Target, an archaeal HTH arsR-type domain-containing protein: MFTEVFGNSPQVKVIDLLVTQDDMEYTKKEIAECAEVGRSTLYTFWDTLEHYDIVRKTRRIGNTWLYRINKESPAVKALQEFQLRLVDIIVEEETKESGLGLIEHHQIEATEILT

Starting minibinder: GKEEILELFLESLASKDKEKRNELDKIAYVLSRKDQKLIERVIVIIVLDKRMHETGSKKEKRRLKLIALYLLKKWFPEYVTEEIHERIIEIANQ

A model of the two together, with the target as the first chain:
Amino acid sequence: MFTEVFGNSPQVKVIDLLVTQDDMEYTKKEIAECAEVGRSTLYTFWDTLEHYDIVRKTRRIGNTWLYRINKESPAVKALQEFQLRLVDIIVEEETKESGLGLIEHHQIEATEILT
Amino acid sequence: GKEEILELFLESLASKDKEKRNELDKIAYVLSRKDQKLIERVIVIIVLDKRMHETGSKKEKRRLKLIALYLLKKWFPEYVTEEIHERIIEIANQ
């Protein structure tokens, strides 16, 4: 969803992955595969992600480091909040005509919501 | 195929088993590689699931589950079986 707002650049695809999958640890190889970016392309901006505290090392397996989104970073917290606000917009648009926003006003039985 | 993966995604979402729910993120990411519009819809569902587990409010948790079920049925109607639908409704009413 960041790619819809900011464009489909390699950097945005990687950030979209890591912010969405915030409990996952990855190798750089896995990040490139999952975000659909070339590994050489990922390496060109990896240091920038570390510089701005977007990612952090978590642990080492053999000669390979694992990374995750850095939830302690104020920049990452702002990205997560931005994602939540985008989700709220989409949810509101998709539920506007359903009466689903009235659940707290009406004790709508769950069996009736999707019929 | 993506149909089987979507079924696994829906089963994980409907499950009370914490291990299967923890795998939801991995399943969602495999799905998201297939289609940009699918990516957006899957992200919305993942975010709703995370908010459900982070909230301390039983009322808000039930509200979020009902919204998620509605969107799943709207966006993925061919994969929301009667069994999955009933399981999610049971969870929402508890």

Every structure and binding outcome here came from computational prediction, and none was measured.

## Mutant 1: Q36E/I89E

Given Q36E/I89E, the mutant was expected to fall far short of the starting design, the initial reference, in binding the target. No reliable pose emerged. Binder Gln36, in helix 3, had hydrogen-bonded to target Glu4, while Ile89, in helix 5, had no steady contact. A glutamate at 36 might repel Glu4, but the two changes were not separated. Both were dropped.

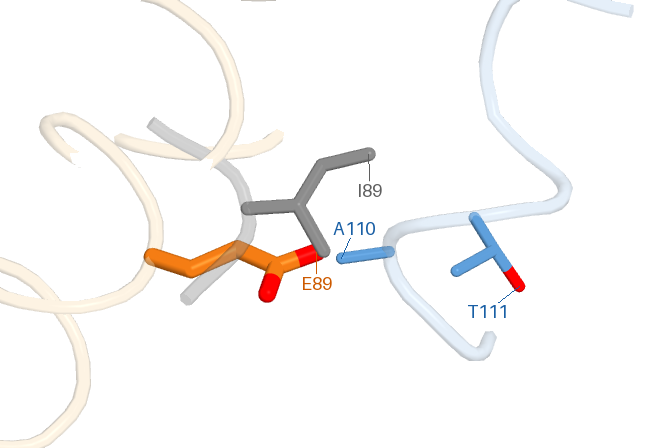
I89E laid onto the earlier pose near target Ala110 and Thr111, with the old side chain gray, the new one orange and target residues blue. Dashes in these pictures mark polar contacts in a single prediction; a bond that most other predictions lack is treated as absent in the text.

## Mutant 2: D25E/Y29D

Due to D25E/Y29D, the predicted interaction was severely undermined, and the bound arrangement became uncertain. In binder helix 2, Asp25 had made a backbone hydrogen bond with target Gln21, and Tyr29 had rested against Leu17, Gln21 and Cys34. Replacing a ring with a short, charged group beside nonpolar residues was a plausible cost, though D25E could have contributed. The reference stayed.

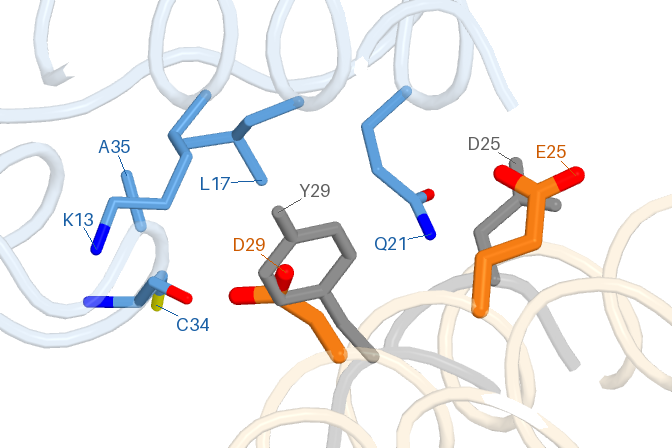
D25E/Y29D laid onto the earlier pose, with target Lys13, Leu17, Gln21, Cys34 and Ala35.

## Mutant 3: I43Y

Put simply, I43Y was predicted to make the binder stick much more tightly. Ile43, in helix 3, had touched target Met1 and Thr20; tyrosine lay against Asp16 and Thr20, perhaps because its longer, polar-tipped side chain suited that partly polar patch.

Elsewhere, binder Arg62 and Trp75 gained hydrogen bonds to the target's Ile108 backbone and Glu94, and Ile67 reached Val91. Binder Val44, Lys50 and Trp75 each lost a contact, so the benefit may have involved a wider adjustment. This mutant became the reference.

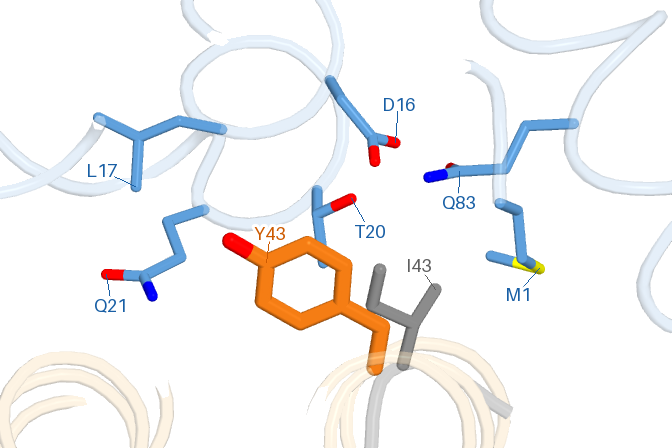
I43Y among target Met1, Asp16, Leu17, Thr20, Gln21 and Gln83.

## Mutant 4: Y29N

Y29N on the target: predicted impairment, and a large one. Binder Tyr29 had been lying against target Cys34, and with asparagine the complex could not be placed with confidence. This change stood alone and added no charge, which suggested that losing the ring's bulk and nonpolar surface was damaging in itself. Tyr29 was kept.

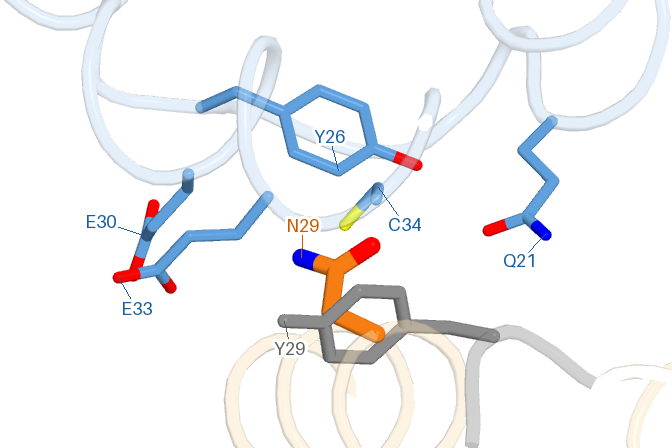
Y29N laid onto the earlier pose, with target Gln21, Tyr26, Glu30, Glu33 and Cys34.

## Mutant 5: E40V/R51M

The predicted effect of E40V/R51M was much weaker binding, with no dependable pose. Both positions lay in binder helix 3. Glu40 had touched target Met1 and Ile90, while Arg51 had leaned on Leu84 and formed a salt bridge with Asp88. Methionine could offer nonpolar contact but could not replace that charge pair, and valine had less reach than glutamate. Either might have mattered, and neither was carried forward.

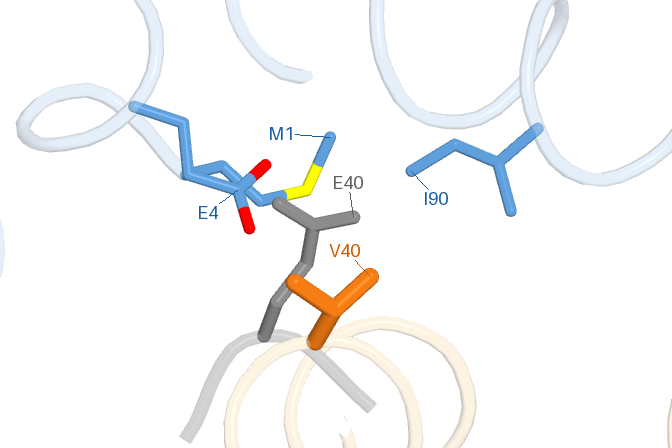
E40V with target Met1, Glu4 and Ile90.

## Mutant 6: R62M

For this binder, R62M was predicted to be about binding-neutral. Arg62, in helix 4, had hydrogen-bonded to the backbone of target Ile108, whereas methionine found no steady partner. That bond, to a target loop, therefore appeared dispensable. The reference kept Arg62.

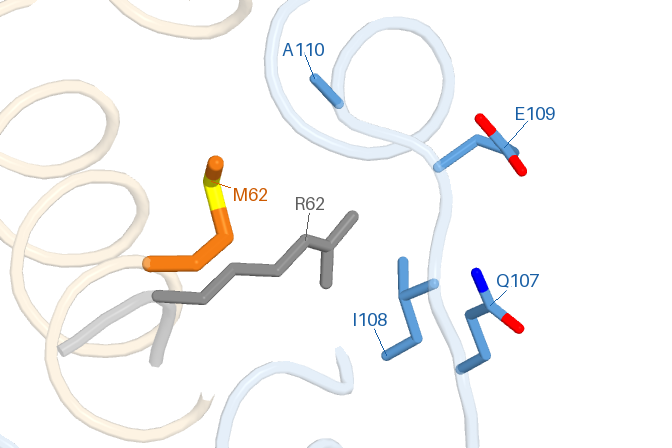
R62M beside target Gln107, Ile108, Glu109 and Ala110.

## Mutant 7: E40R/K59A

Given E40R/K59A, the mutant was expected to surpass the reference in binding. Binder position 40 traded its contacts with target Met1 and Ile90 for a salt bridge to Glu4. In helix 4, Ala59 gave up the hydrogen bond that lysine had made to the target's Glu104 backbone. Helix 2 also adjusted: binder Lys18 and Asn22 met target Asp23 and Met24, and Tyr29 exchanged Cys34 for Thr20.

Placing a positive charge instead of a negative one near Glu4 was an appealing explanation, but neither change was tested alone. Both entered the new reference.

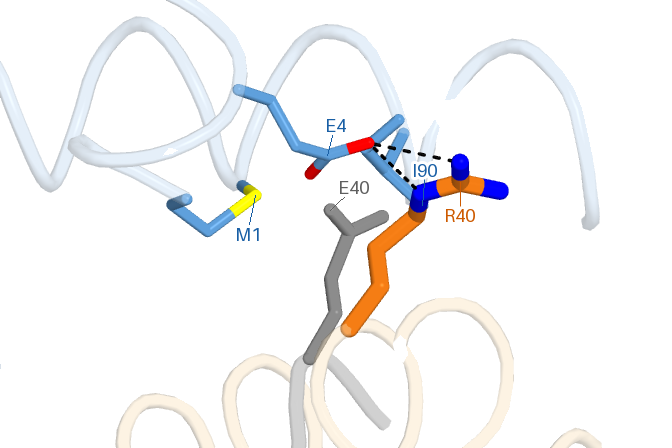
E40R with target Met1, Glu4 and Ile90.

## Mutant 8: R33M/L66E

Due to R33M/L66E, the modelled interaction was badly undermined. Binder Arg33, in helix 2, had hydrogen-bonded to the backbone of target Glu33 and Cys34 and paired with the charge of Glu36; methionine only rested on Glu36. In helix 4, Leu66 had covered target Ala110, but glutamate merely grazed Leu100.

Binder Leu69 and Lys73 also lost target Leu114, and Arg62 lost its bond to Ile108. The mutant thus gave up polar anchoring at one site and nonpolar packing at another, in unknown shares. It was discarded.

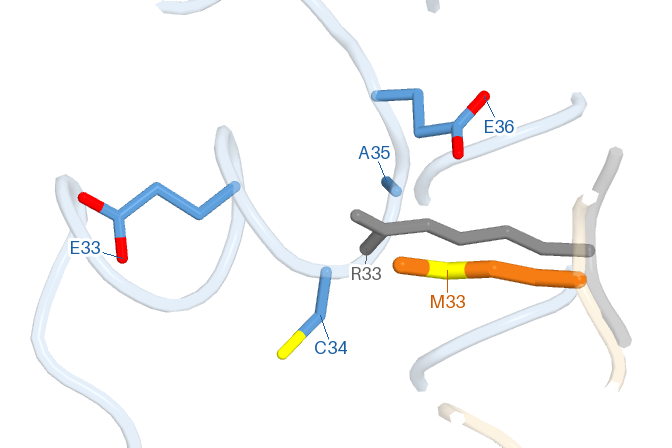
R33M facing target Glu33, Cys34, Ala35 and Glu36.

## Mutant 9: V47Q

Put simply, V47Q was predicted to make the binder stick less tightly. Val47, in helix 3, had fitted against target Gln83 and Val87, and glutamine kept only Val87. New contacts with target Met1, Leu102 and Glu104 came alongside losses at Asp23, Met24 and Glu33. A compact nonpolar side chain probably suited this spot better than a longer amide, and Val47 stayed.

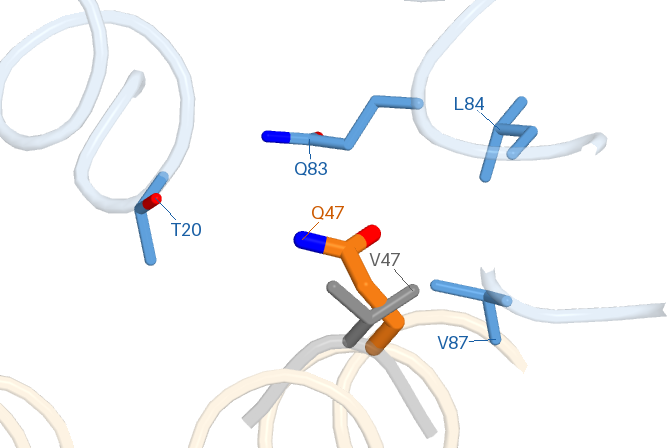
V47Q among target Thr20, Gln83, Leu84 and Val87.

## Mutant 10: L71N

L71N on the target: predicted impairment, by a wide margin. Binder Leu71, in helix 4, had sat against target Glu94 and Thr95, and asparagine reached only Glu94. A hydrogen bond regained between binder Lys50 and the target's Thr20 backbone did not compensate. Leucine likely covered the nonpolar parts of this target helix better, and asparagine's low helix propensity may have added to the cost. Leu71 was retained.

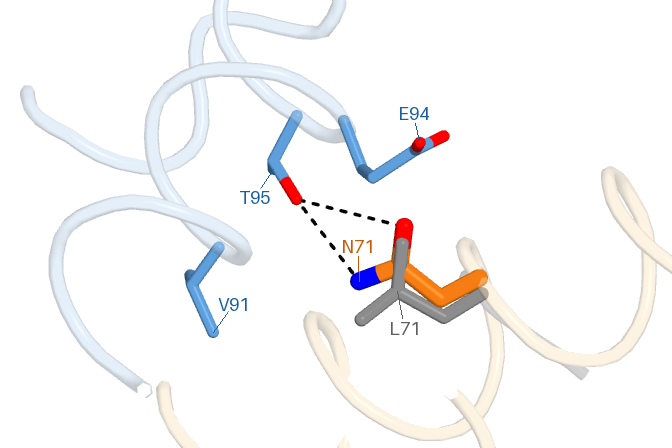
L71N against target Val91, Glu94 and Thr95.

## Mutant 11: Q36N

The expected effect of Q36N was binding neither stronger nor weaker. In this reference, binder Gln36 only brushed target Thr3 and Glu4, and the shorter asparagine had no steady contact. There seemed to be little to lose by shortening a neutral amide here, although this did not show whether an acid would be tolerated. The reference was unchanged.

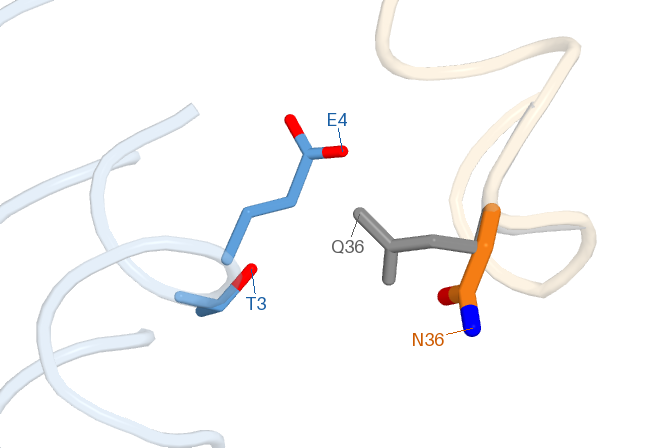
Q36N near target Thr3 and Glu4.

## Mutant 12: Y29F

For this binder, Y29F was predicted to hinder binding. Tyr29 had contacted target Leu17 and Thr20, while phenylalanine contacted Leu17 and Cys34. Binder Arg33 lost its hydrogen bond to the target's Cys34 backbone, and Tyr43 lost those to Asp16 and Gln83.

The penalty was smaller than asparagine's had been in an earlier reference. Together the results suggested that the ring did much of the work and the hydroxyl helped position it. Tyrosine stayed.

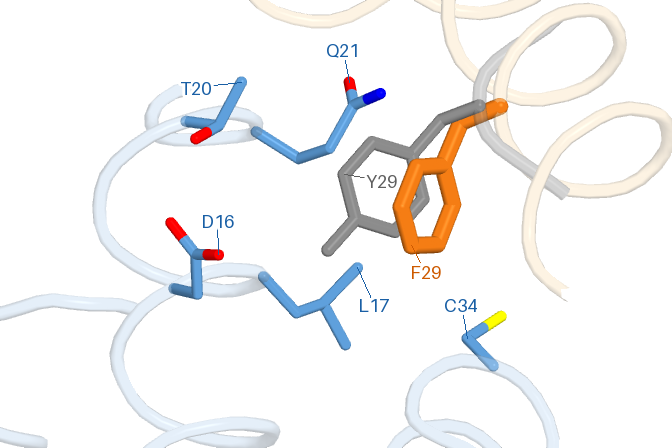
Y29F with target Asp16, Leu17, Thr20, Gln21 and Cys34.

## Mutant 13: Y43I

Given Y43I, the mutant was expected to surpass the reference in binding. Binder Tyr43 had by now touched target Met1, Asp16, Thr20, Gln83 and Val87, with hydrogen bonds to Asp16 and Gln83. Isoleucine kept just Met1 and Thr20. However, binder Tyr29 gained a hydrogen bond to the target's Leu17 backbone, and Val44 and Trp75 recovered Val87 and Ile90, while Arg33 lost its salt bridge to Glu36.

This undid the change favored in mutant 3. The arrival of E40R/K59A may have shifted the preference, but the contacts did not clearly explain the reversal. The mutant became the reference.

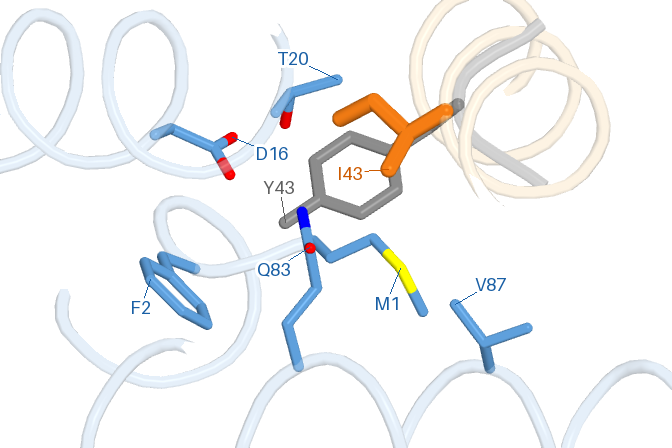
Y43I among target Met1, Phe2, Asp16, Thr20, Gln83 and Val87.

## Mutant 14: Y70N

With Y70N, the predicted interaction was essentially undisturbed. Binder Tyr70, in helix 4, had spanned target Thr95, Ser98, Leu100 and Ile113, and asparagine held on to the last two. Binder Lys74 gained a salt bridge to target Glu97, possibly offsetting the smaller footprint, while Arg62 lost its bond to Ile108. Unlike at position 29, the ring appeared replaceable. The change was not adopted.

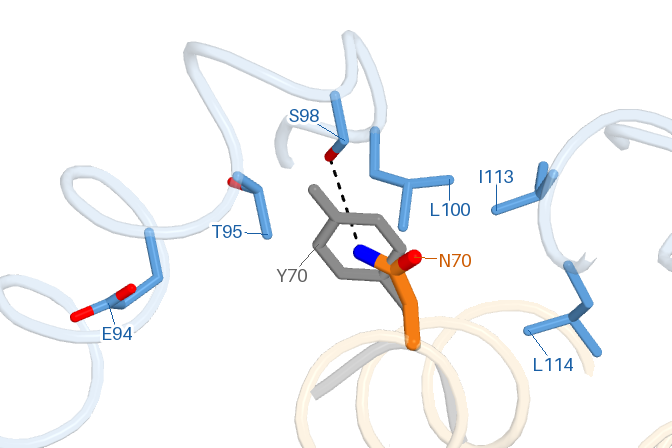
Y70N with target Glu94, Thr95, Ser98, Leu100, Ile113 and Leu114.

## Mutant 15: K34E

Put simply, K34E was predicted to leave the binder sticking about as before. Lys34, in the loop after helix 2, had formed a salt bridge with target Glu36. Glutamate still touched that residue but brought a like charge next to it. The contacts did not explain the tolerance, though solvent may have screened the charges. Lys34 stayed.

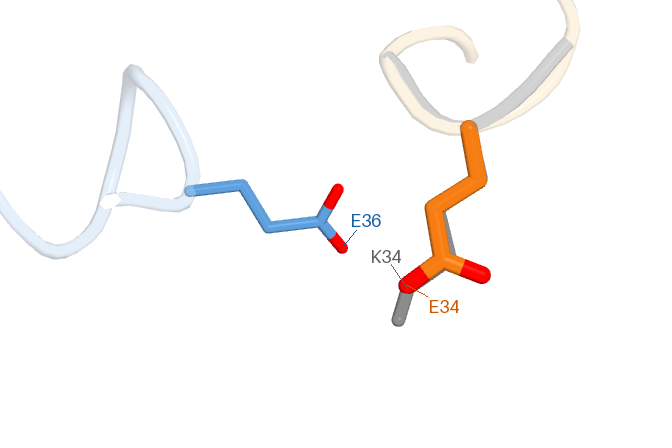
K34E next to target Glu36.

## Mutant 16: K73L

K73L on the target: predicted to be a wash. Binder Lys73, in helix 4, had lain against target Leu114 and hydrogen-bonded to its backbone. Leucine preserved the packing, and binder His85 picked up a bond to the same backbone, which may have balanced the exchange. The reference did not change.

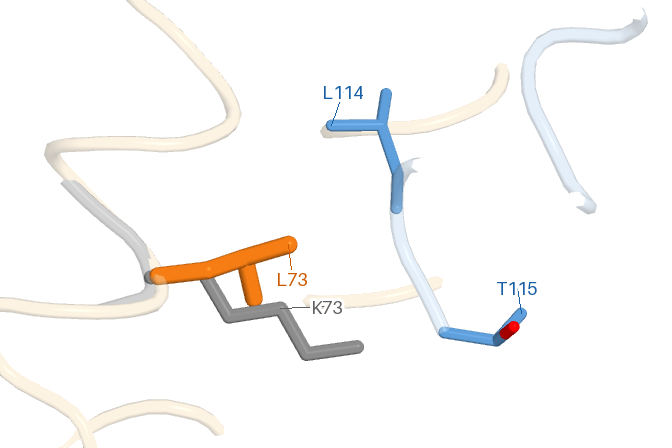
K73L beside target Leu114 and Thr115.

## Mutant 17: K50H/H85S

The computed effect of K50H/H85S was binding of about the same strength. Binder Lys50, in helix 3, had formed a salt bridge with target Asp22, whereas histidine only skimmed Thr20, Gln21 and Asp22. In helix 5, Ser85 lost histidine's faint contact with target Leu114 and Thr115. Binder Asn22 gained a hydrogen bond to the target's Asp23 backbone, and Glu54 came near the like charge of Asp22. Neither original residue seemed essential, though offsetting effects were possible. Neither change was kept.

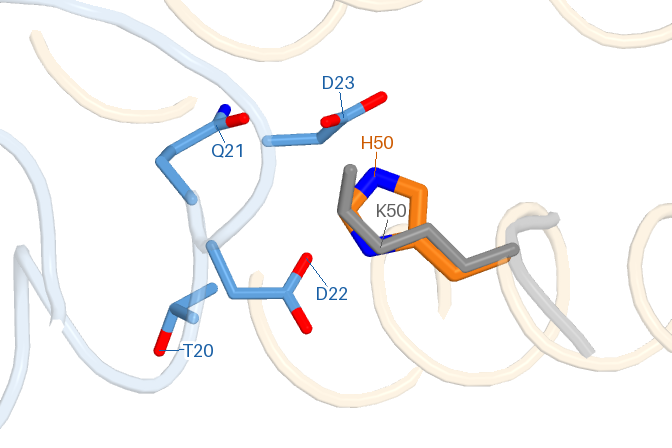
K50H near target Thr20, Gln21, Asp22 and Asp23.

## The best design and the target's preferences

The best design was mutant 13, which differed from the start only by E40R/K59A. It had a confidently modelled interface and was predicted to bind far better than the start.

Final sequence: GKEEILELFLESLASKDKEKRNELDKIAYVLSRKDQKLIRRVIVIIVLDKRMHETGSKAEKRRLKLIALYLLKKWFPEYVTEEIHERIIEIANQ

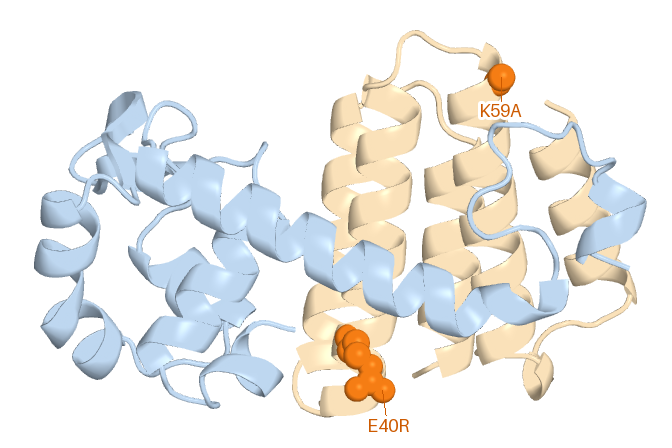
The final complex, with the target pale blue, the binder pale orange and the side chains that differ from the start as orange spheres.

The predictions favored an interface carried by binder helices 2, 3 and 4. Single changes gave the clearest guidance: tyrosine at binder position 29 against target Leu17 and Thr20, a compact nonpolar residue at 47 against Gln83 and Val87, and leucine at 71 against Glu94 and Thr95. At 43, beside target Thr20, the choice depended on context, with isoleucine preferred once Arg40 and Ala59 were present.

Paired changes pointed less firmly to arginines at binder positions 40, 51 and 33, facing target Glu4, Asp88 and the Glu33 to Glu36 stretch, and to a nonpolar residue at 66 against Ala110. Binder positions 34, 36, 50, 62, 70, 73 and 85 accepted particular substitutions with no clear predicted gain, so a visible hydrogen bond or salt bridge did not by itself make a residue important.

Above all, the predictions favored keeping polar amides out of binder positions 29, 47 and 71 and preserving the hydroxyl of Tyr29. More tentatively, they argued against acids at 36 and 40, near target Glu4, and at the packing positions 29 and 66.